# Antibody recognition of gas vesicle protein F

The target is gas vesicle protein F (GvpF) from Haloferax mediterranei: MSDNLYTYGVIEQEDIELEIDGVAGAERVYTVDYRTLSAVVSDIDTTDPERTDEDVQVHNTVLQHVLEYDGGRTVVPMSFGMAFKNGRTLKGVMRGARRALRSALNDIEGTVELGVKIITSSEGGVSHDAIRADIGDRLSELSINETENDLFSDRLVVNKSYLVARDRRDDFDAAIDTIEEEYGDELTVQYTGPWAPYNFVDIHIGADQQRGR

The starting binder is an antibody Fv: VH: EVQLVESGGGLVKPGGSLRLSCAASGFTFSKYAMHWVRQTPEKRLEWVATISNALSYTYFPDSVQGRFTISRDNAKNSLYLQMNSLRAEDTAVYYCARNTYADFWKDHRAFDVWGQGTTVTVSS VL: DIVMTQTPLSLSVTPGQPASISCKSSQWLYYNLNDDYLNWYLQKPGQSPQLLIYYVQNRASGVPDRFSGSGSGTDFTLKISRVEAEDVGVYYCMQGTVRPYTFGGGTKVEIK

Backbone model:
């Protein structure tokens, strides 16, 4: 039996244990505490997990469960594949990153990330600016912050991530529904989330902290 | 055969201008976002410009913003880089590069085809 | 700007022996849950760069399986299980997550 821990994210200190599917066939997700923080982890037989589409999806599903479980909480997400050889090594990494993790938790407190991609039925031109402005104004009013992702296709008129307060989620959902109804077949909307705010977290973990794995 | 061929490089004085071309063949050019990447004399690779598949969106690093423009003519399978107000640090081999397939639902950010390059030298 | 730091700057490898190249970013390479836009390119002598590995571990078309990529967070590795004469050149990592898109400084691989 290995002592290796696969890490999904960091939360305010809280004891959580969930009997759900985890990465690499894990059946239990739980927390490891370091002072006022908890790492969300599962057991794993390696410190170099294989990146598969299935396990990337499991990683994301675990984070969504933790984000929404028992009234919800703030989650600082980790990228796929962060595994450590034991709890002591994990806590050492958390100690080295303690200020960055605390700052990230404060910055995203009470929020979720929502993704919006919108394409038109025809390739763009000047008419796309009016659609972008209308949709942008409506969704920005309902969000705390946003990022715009690069647009490599002219049919893609919106490719944004939104940082949204939990108490504004229903309003944001309703705005998306209204946009879909108003534009009809002129637009196709891909609306995703809620996610832990990947695009709104500014964490820097040095190479030495990762090598402790 | 998928191919990109750059042309238009040369020697130019600081403050001058130059227009590079890239001829594409062997694939449906209008489906792909395109890039310019340069390689300095020190062999560093630097991203220079991106254009979406049909002209709507362009992106530049701060180092060339306002001085360079990127354009394309999908009817001629051609990509262009207009370089103005050239500086000594713009001296490089300039490559055009194709982005991996420009599926509007998937964000693809790898340069899967490169041309042979054209040399730009900015010297007084 | 995200700084991509490659080590070593050069490798001299006996044919048939493994090689390993490190690429470290100054920030985590997030775009969304599924996409670390960390790519590897090979520039053989006298040639333009060619895509070798995209999105950390995926081999580009025609790339032999002796090449493998791995990593997460800020630490990424390219491995060549058995170096052959045709593998000589300069290897560059690149991040495509955050503009400006940036490359590592390169690692020159030579045969002893």

Numbering runs sequentially along each chain. Binder residues are marked heavy or light, and all others belong to the target. The structures and binding effects are predictions and may be mistaken.

The site centres on the target loop from Asp150 to Leu156. The heavy chain surrounds Phe152, hydrogen-bonds to Asp154 and reaches the strand bearing Lys117. The light chain meets Asp150, Arg51 and Tyr198. The starting design is the first incumbent, and each variant is built on and compared with the incumbent of the moment.

## 1. Heavy Asn99Trp and heavy Arg109Tyr

Both original residues lie against Phe152. With these substitutions, the binder is predicted to bind far less readily.

The new rings still touch Phe152, but heavy His35 loses it and heavy Trp105 leaves Lys117. Crowding is a plausible cause, though neither substitution can be singled out.

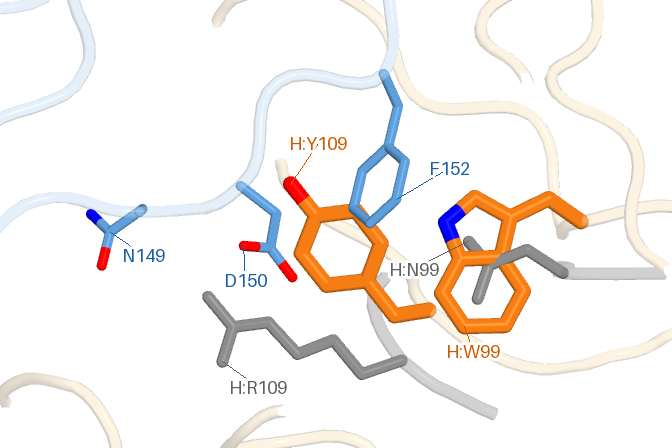
Heavy Asn99Trp and Arg109Tyr, with old side chains gray, new ones orange, and target Asn149, Asp150 and Phe152 blue. Dashes in these pictures mark polar contacts in a single prediction; some don't hold up in repeat predictions, and the text doesn't count them.

## 2. Heavy Leu55Trp and light Tyr31Lys

Heavy Leu55 grazes Asp154, while light Tyr31 hydrogen-bonds to Asn149 and, through its backbone, Asn199. The predicted consequence is greatly weakened binding.

The complex cannot be modelled reliably, so contacts offer no explanation.

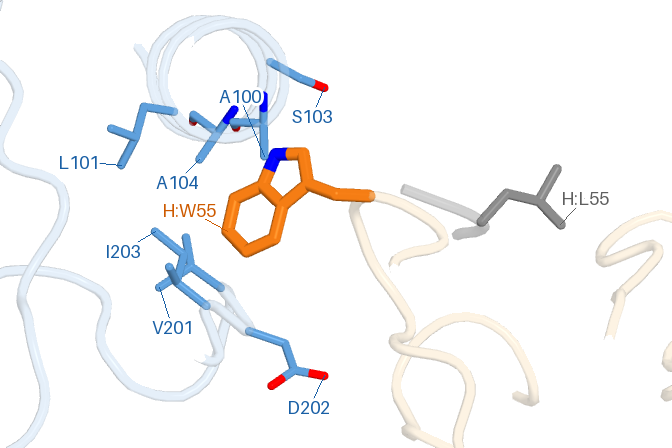
Heavy Leu55Trp with target Leu101, Val201 and Ile203, the earlier binder overlaid on the variant's pose.

## 3. Heavy Ala102Tyr and light Tyr31His

Heavy Ala102 has no consistent partner, and light Tyr31 engages Asn149 and Asn199. The likely effect is that binding gets stronger, and this variant becomes the incumbent.

Heavy Tyr102 hydrogen-bonds to Lys117 and rests on Leu156, as heavy Phe104 now also does. Light His31 only brushes the two asparagines. The longer reach at heavy 102 may explain the gain, but neither substitution is tested alone.

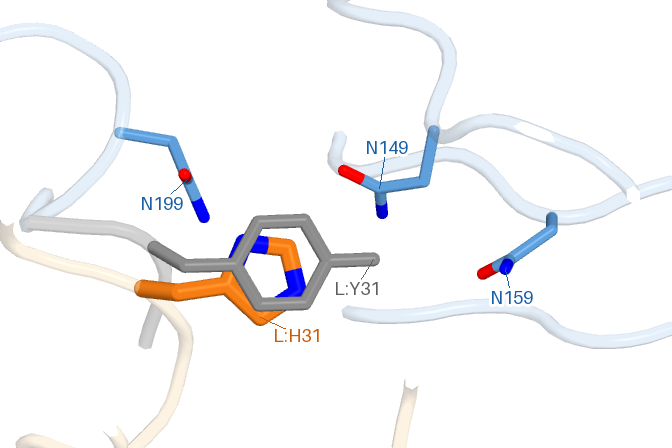
Light Tyr31His with target Asn149, Asn159 and Asn199.

## 4. Heavy Asn99Phe

Heavy Asn99 sits against Phe152. With phenylalanine there, the modelled binder probably binds less readily, and the incumbent stays.

The ring keeps that contact, while heavy His35 loses Phe152 and heavy Phe104 loses Leu156. A bulky, nonpolar side chain may suit this position poorly.

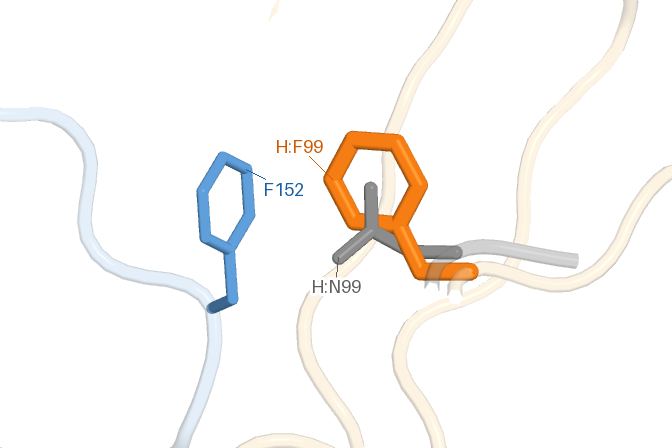
Heavy Asn99Phe with target Phe152.

## 5. Heavy Ala33Ser and light His31Tyr

Heavy Ala33 touches Phe152, and light His31 skims Asn149 and Asn199. The computed consequence is much weaker binding.

No dependable pose emerges. A hydroxyl may be unwelcome beside Phe152, although the light-chain substitution could also contribute.

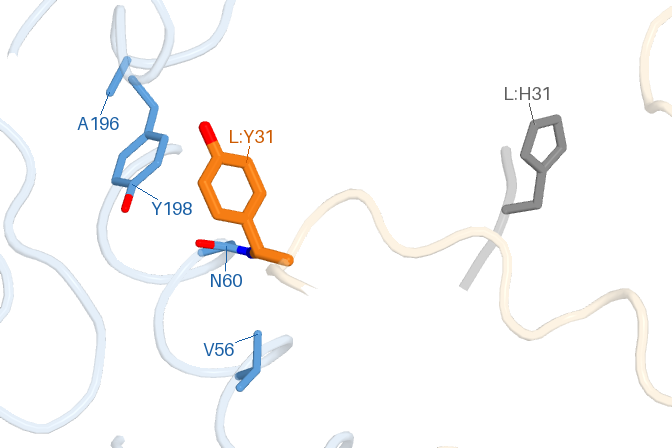
Light His31Tyr with target Val56, Asn60 and Tyr198, the earlier binder overlaid on the variant's pose.

## 6. Heavy Tyr59Val and light His31Tyr

Heavy Tyr59 lies over Asp150 and Leu151 and hydrogen-bonds to the latter's backbone. Light His31 lightly touches Asn149 and Asn199. The expected effect is that binding gets far weaker.

The new contacts are uncertain. Valine lacks tyrosine's reach and hydroxyl, which may matter, but the two substitutions cannot be separated.

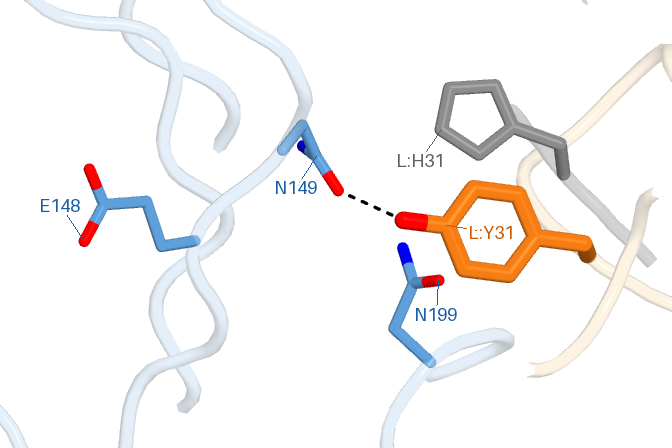
Light His31Tyr with target Glu148, Asn149 and Asn199.

## 7. Heavy Asp107Lys and light His31Tyr

Heavy Asp107 forms a salt bridge with Lys117 and a hydrogen bond with Asn159, while light His31 grazes Asn149 and Asn199. So altered, the binder is predicted to bind far less readily.

Its placement is unresolved. Repulsion from Lys117 is plausible, but light His31Tyr is common to this and the previous two variants and may share the blame.

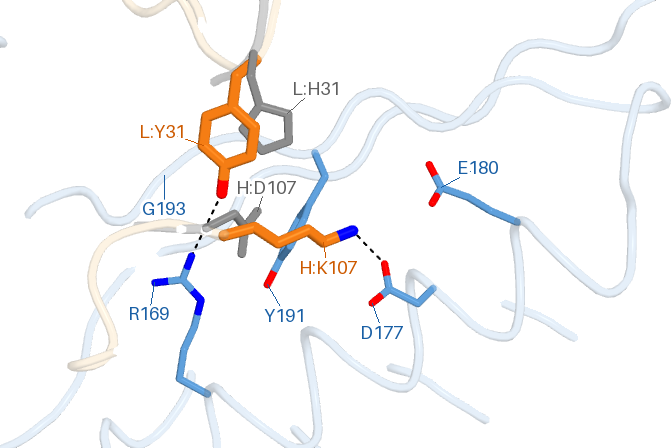
Heavy Asp107Lys and light His31Tyr with target Arg169, Asp177 and Glu180, the earlier binder overlaid on the variant's pose.

## 8. Heavy Asn99His

Heavy Asn99 meets Phe152 from the base of CDR-H3. The predicted consequence is strengthened binding, and the substitution joins the incumbent.

Histidine retains Phe152, heavy Arg109 gains a salt bridge to Asp150, and heavy Asp107 releases Lys117 and Asn159. A compact, polar ring may fit better than the larger rings tried here. Heavy His35 loses Phe152 with every ring, so that loss does not explain their ranking.

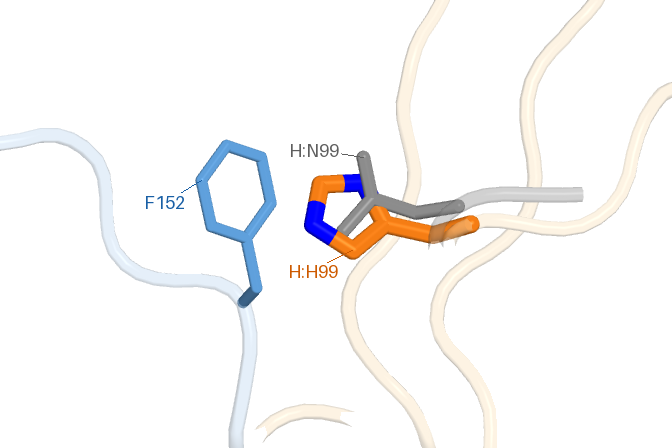
Heavy Asn99His with target Phe152.

## 9. Heavy Ala33Val

Heavy Ala33, in CDR-H1, rests against Phe152. The likely effect of valine is that binding gets far weaker.

The model finds no reliable arrangement. Together with the serine variant, this suggests a tight, nonpolar space best filled by a methyl group.

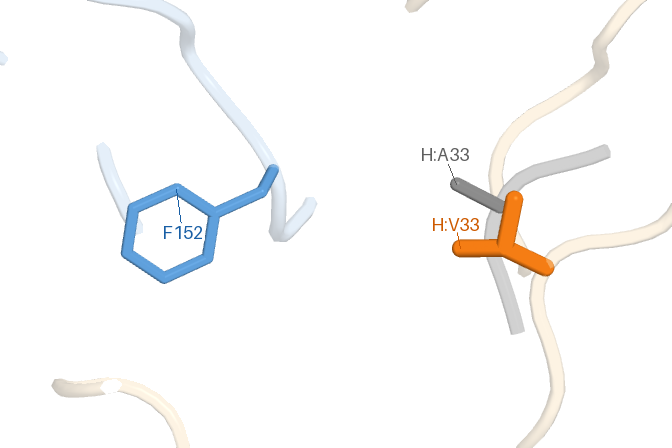
Heavy Ala33Val with target Phe152.

## 10. Heavy Leu55Asn

In the incumbent, heavy Leu55 hydrogen-bonds to Asp154 through its backbone. With asparagine, the binder is expected to bind about as before, and the substitution is not kept.

Heavy Asn55 only grazes Asp154, while the backbone of heavy Asn53 gains a bond to it. The leucine side chain appears dispensable.

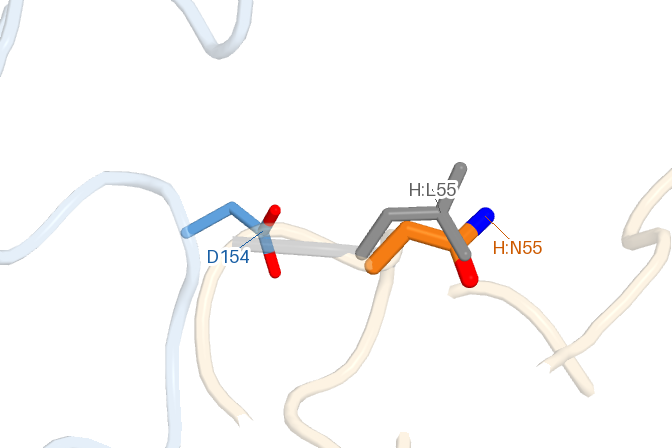
Heavy Leu55Asn with target Asp154.

## 11. Heavy Leu55Gly

Heavy Leu55 offers Asp154 a backbone hydrogen bond from CDR-H2. The computed consequence is slightly strengthened binding, making this variant the incumbent.

Glycine keeps the bond, the backbone of heavy Asn53 adds another, and heavy Tyr57 settles against Asp154. Glycine's flexibility may help the loop curl around the carboxylate.

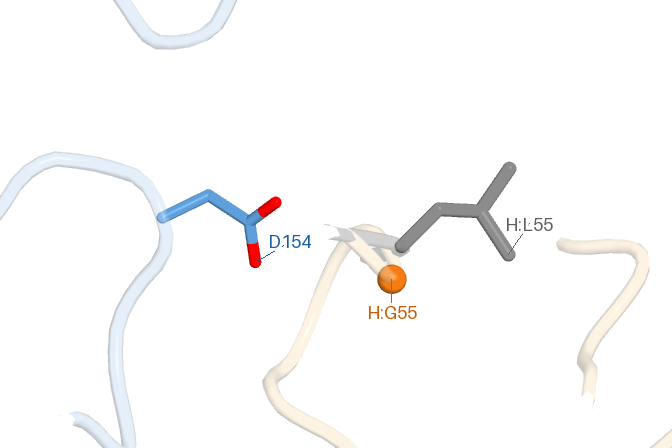
Heavy Leu55Gly with target Asp154.

## 12. Heavy Tyr59Trp and light Arg99Tyr

Heavy Tyr59 touches Asp150 and bonds to the Leu151 backbone, and light Arg99 forms a salt bridge with Asp150. The predicted effect is that binding gets much weaker.

No trustworthy pose results. Losing the hydroxyl at heavy 59, the charge at light 99, or both could be responsible.

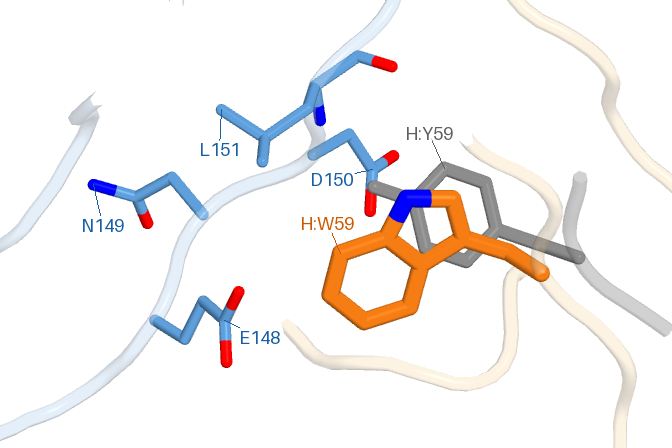
Heavy Tyr59Trp with target Asn149, Asp150 and Leu151.

## 13. Light Gln27Ser and light Tyr30Gln

Light Gln27 has no lasting contact, and light Tyr30 leans on Tyr198. Carrying both substitutions, the modelled binder binds much as before, so the incumbent stands.

Light Ser27 brushes His204, and light Gln30 hydrogen-bonds to Ser79. This region seems able to trade aromatic packing for a polar contact.

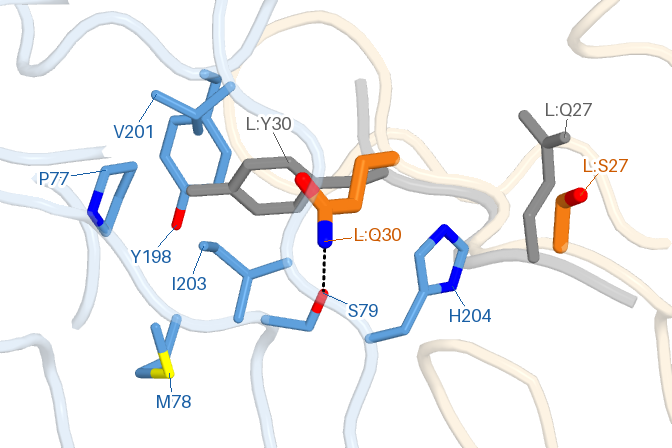
Light Gln27Ser and Tyr30Gln with target Ser79, Tyr198 and His204.

## 14. Heavy Ala54Val and light Tyr101Asn

Heavy Ala54 touches Asp154 and bonds to it through the backbone, while light Tyr101 hydrogen-bonds to Asp150. The expected consequence is greatly weakened binding.

Heavy Val54 keeps its contacts, but light Asn101 no longer holds Asp150, and heavy Asn53 loses its backbone bond to Asp154. Either the shorter light-chain residue or added bulk in CDR-H2 could account for the decline.

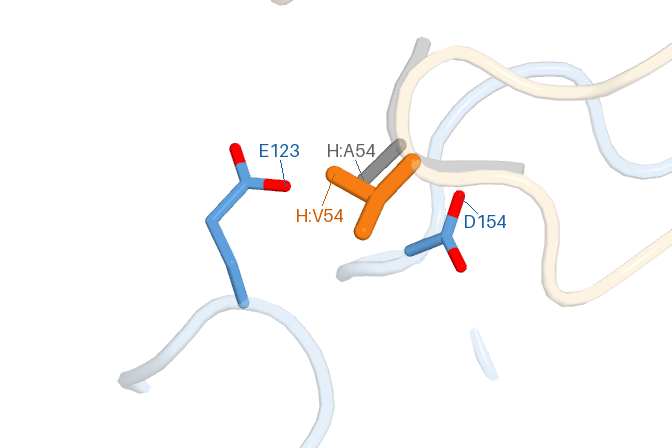
Heavy Ala54Val with target Glu123 and Asp154.

## The final design and what the target favors

Variant 11 is the best overall and is predicted to bind far better than the start. It carries heavy Leu55Gly, Asn99His and Ala102Tyr with light Tyr31His.

Its sequence is: VH: EVQLVESGGGLVKPGGSLRLSCAASGFTFSKYAMHWVRQTPEKRLEWVATISNAGSYTYFPDSVQGRFTISRDNAKNSLYLQMNSLRAEDTAVYYCARHTYYDFWKDHRAFDVWGQGTTVTVSS VL: DIVMTQTPLSLSVTPGQPASISCKSSQWLYHNLNDDYLNWYLQKPGQSPQLLIYYVQNRASGVPDRFSGSGSGTDFTLKISRVEAEDVGVYYCMQGTVRPYTFGGGTKVEIK

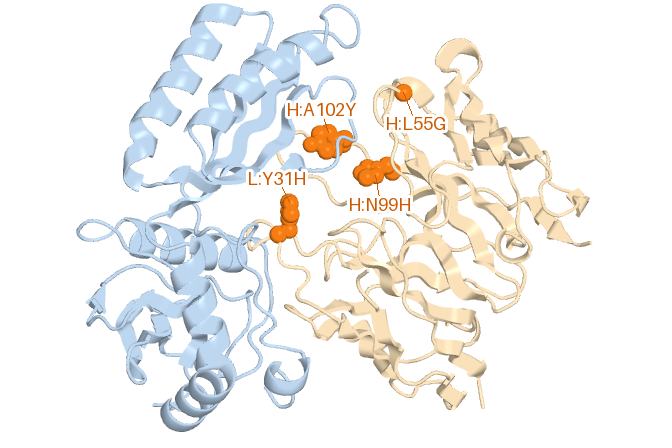
The final complex, with the target pale blue, the binder pale orange and side chains that differ from the start as orange spheres.

The predictions favor a close fit around the target loop from Asp150 to Leu156. Phe152 is best served by alanine at heavy 33 and a compact, polar histidine at heavy 99, with aromatic rings at heavy 102 and 104 covering Ser153 and Leu156. Asp154 takes backbone and serine hydrogen bonds from heavy 52 to 56, with glycine slightly preferred at heavy 55. Asp150 is met by arginines at heavy 109 and light 99 and tyrosines at heavy 59 and light 101.

Light 27 and 30 appear tolerant, while histidine at light 31 is the safer choice, though never tested alone. The predictions disfavor extra bulk at heavy 33 and probably rings larger than histidine at heavy 99. On the evidence of paired substitutions only, they also argue against removing the partners of Asp150, placing tryptophan at heavy 55 or reversing the charge at heavy 107.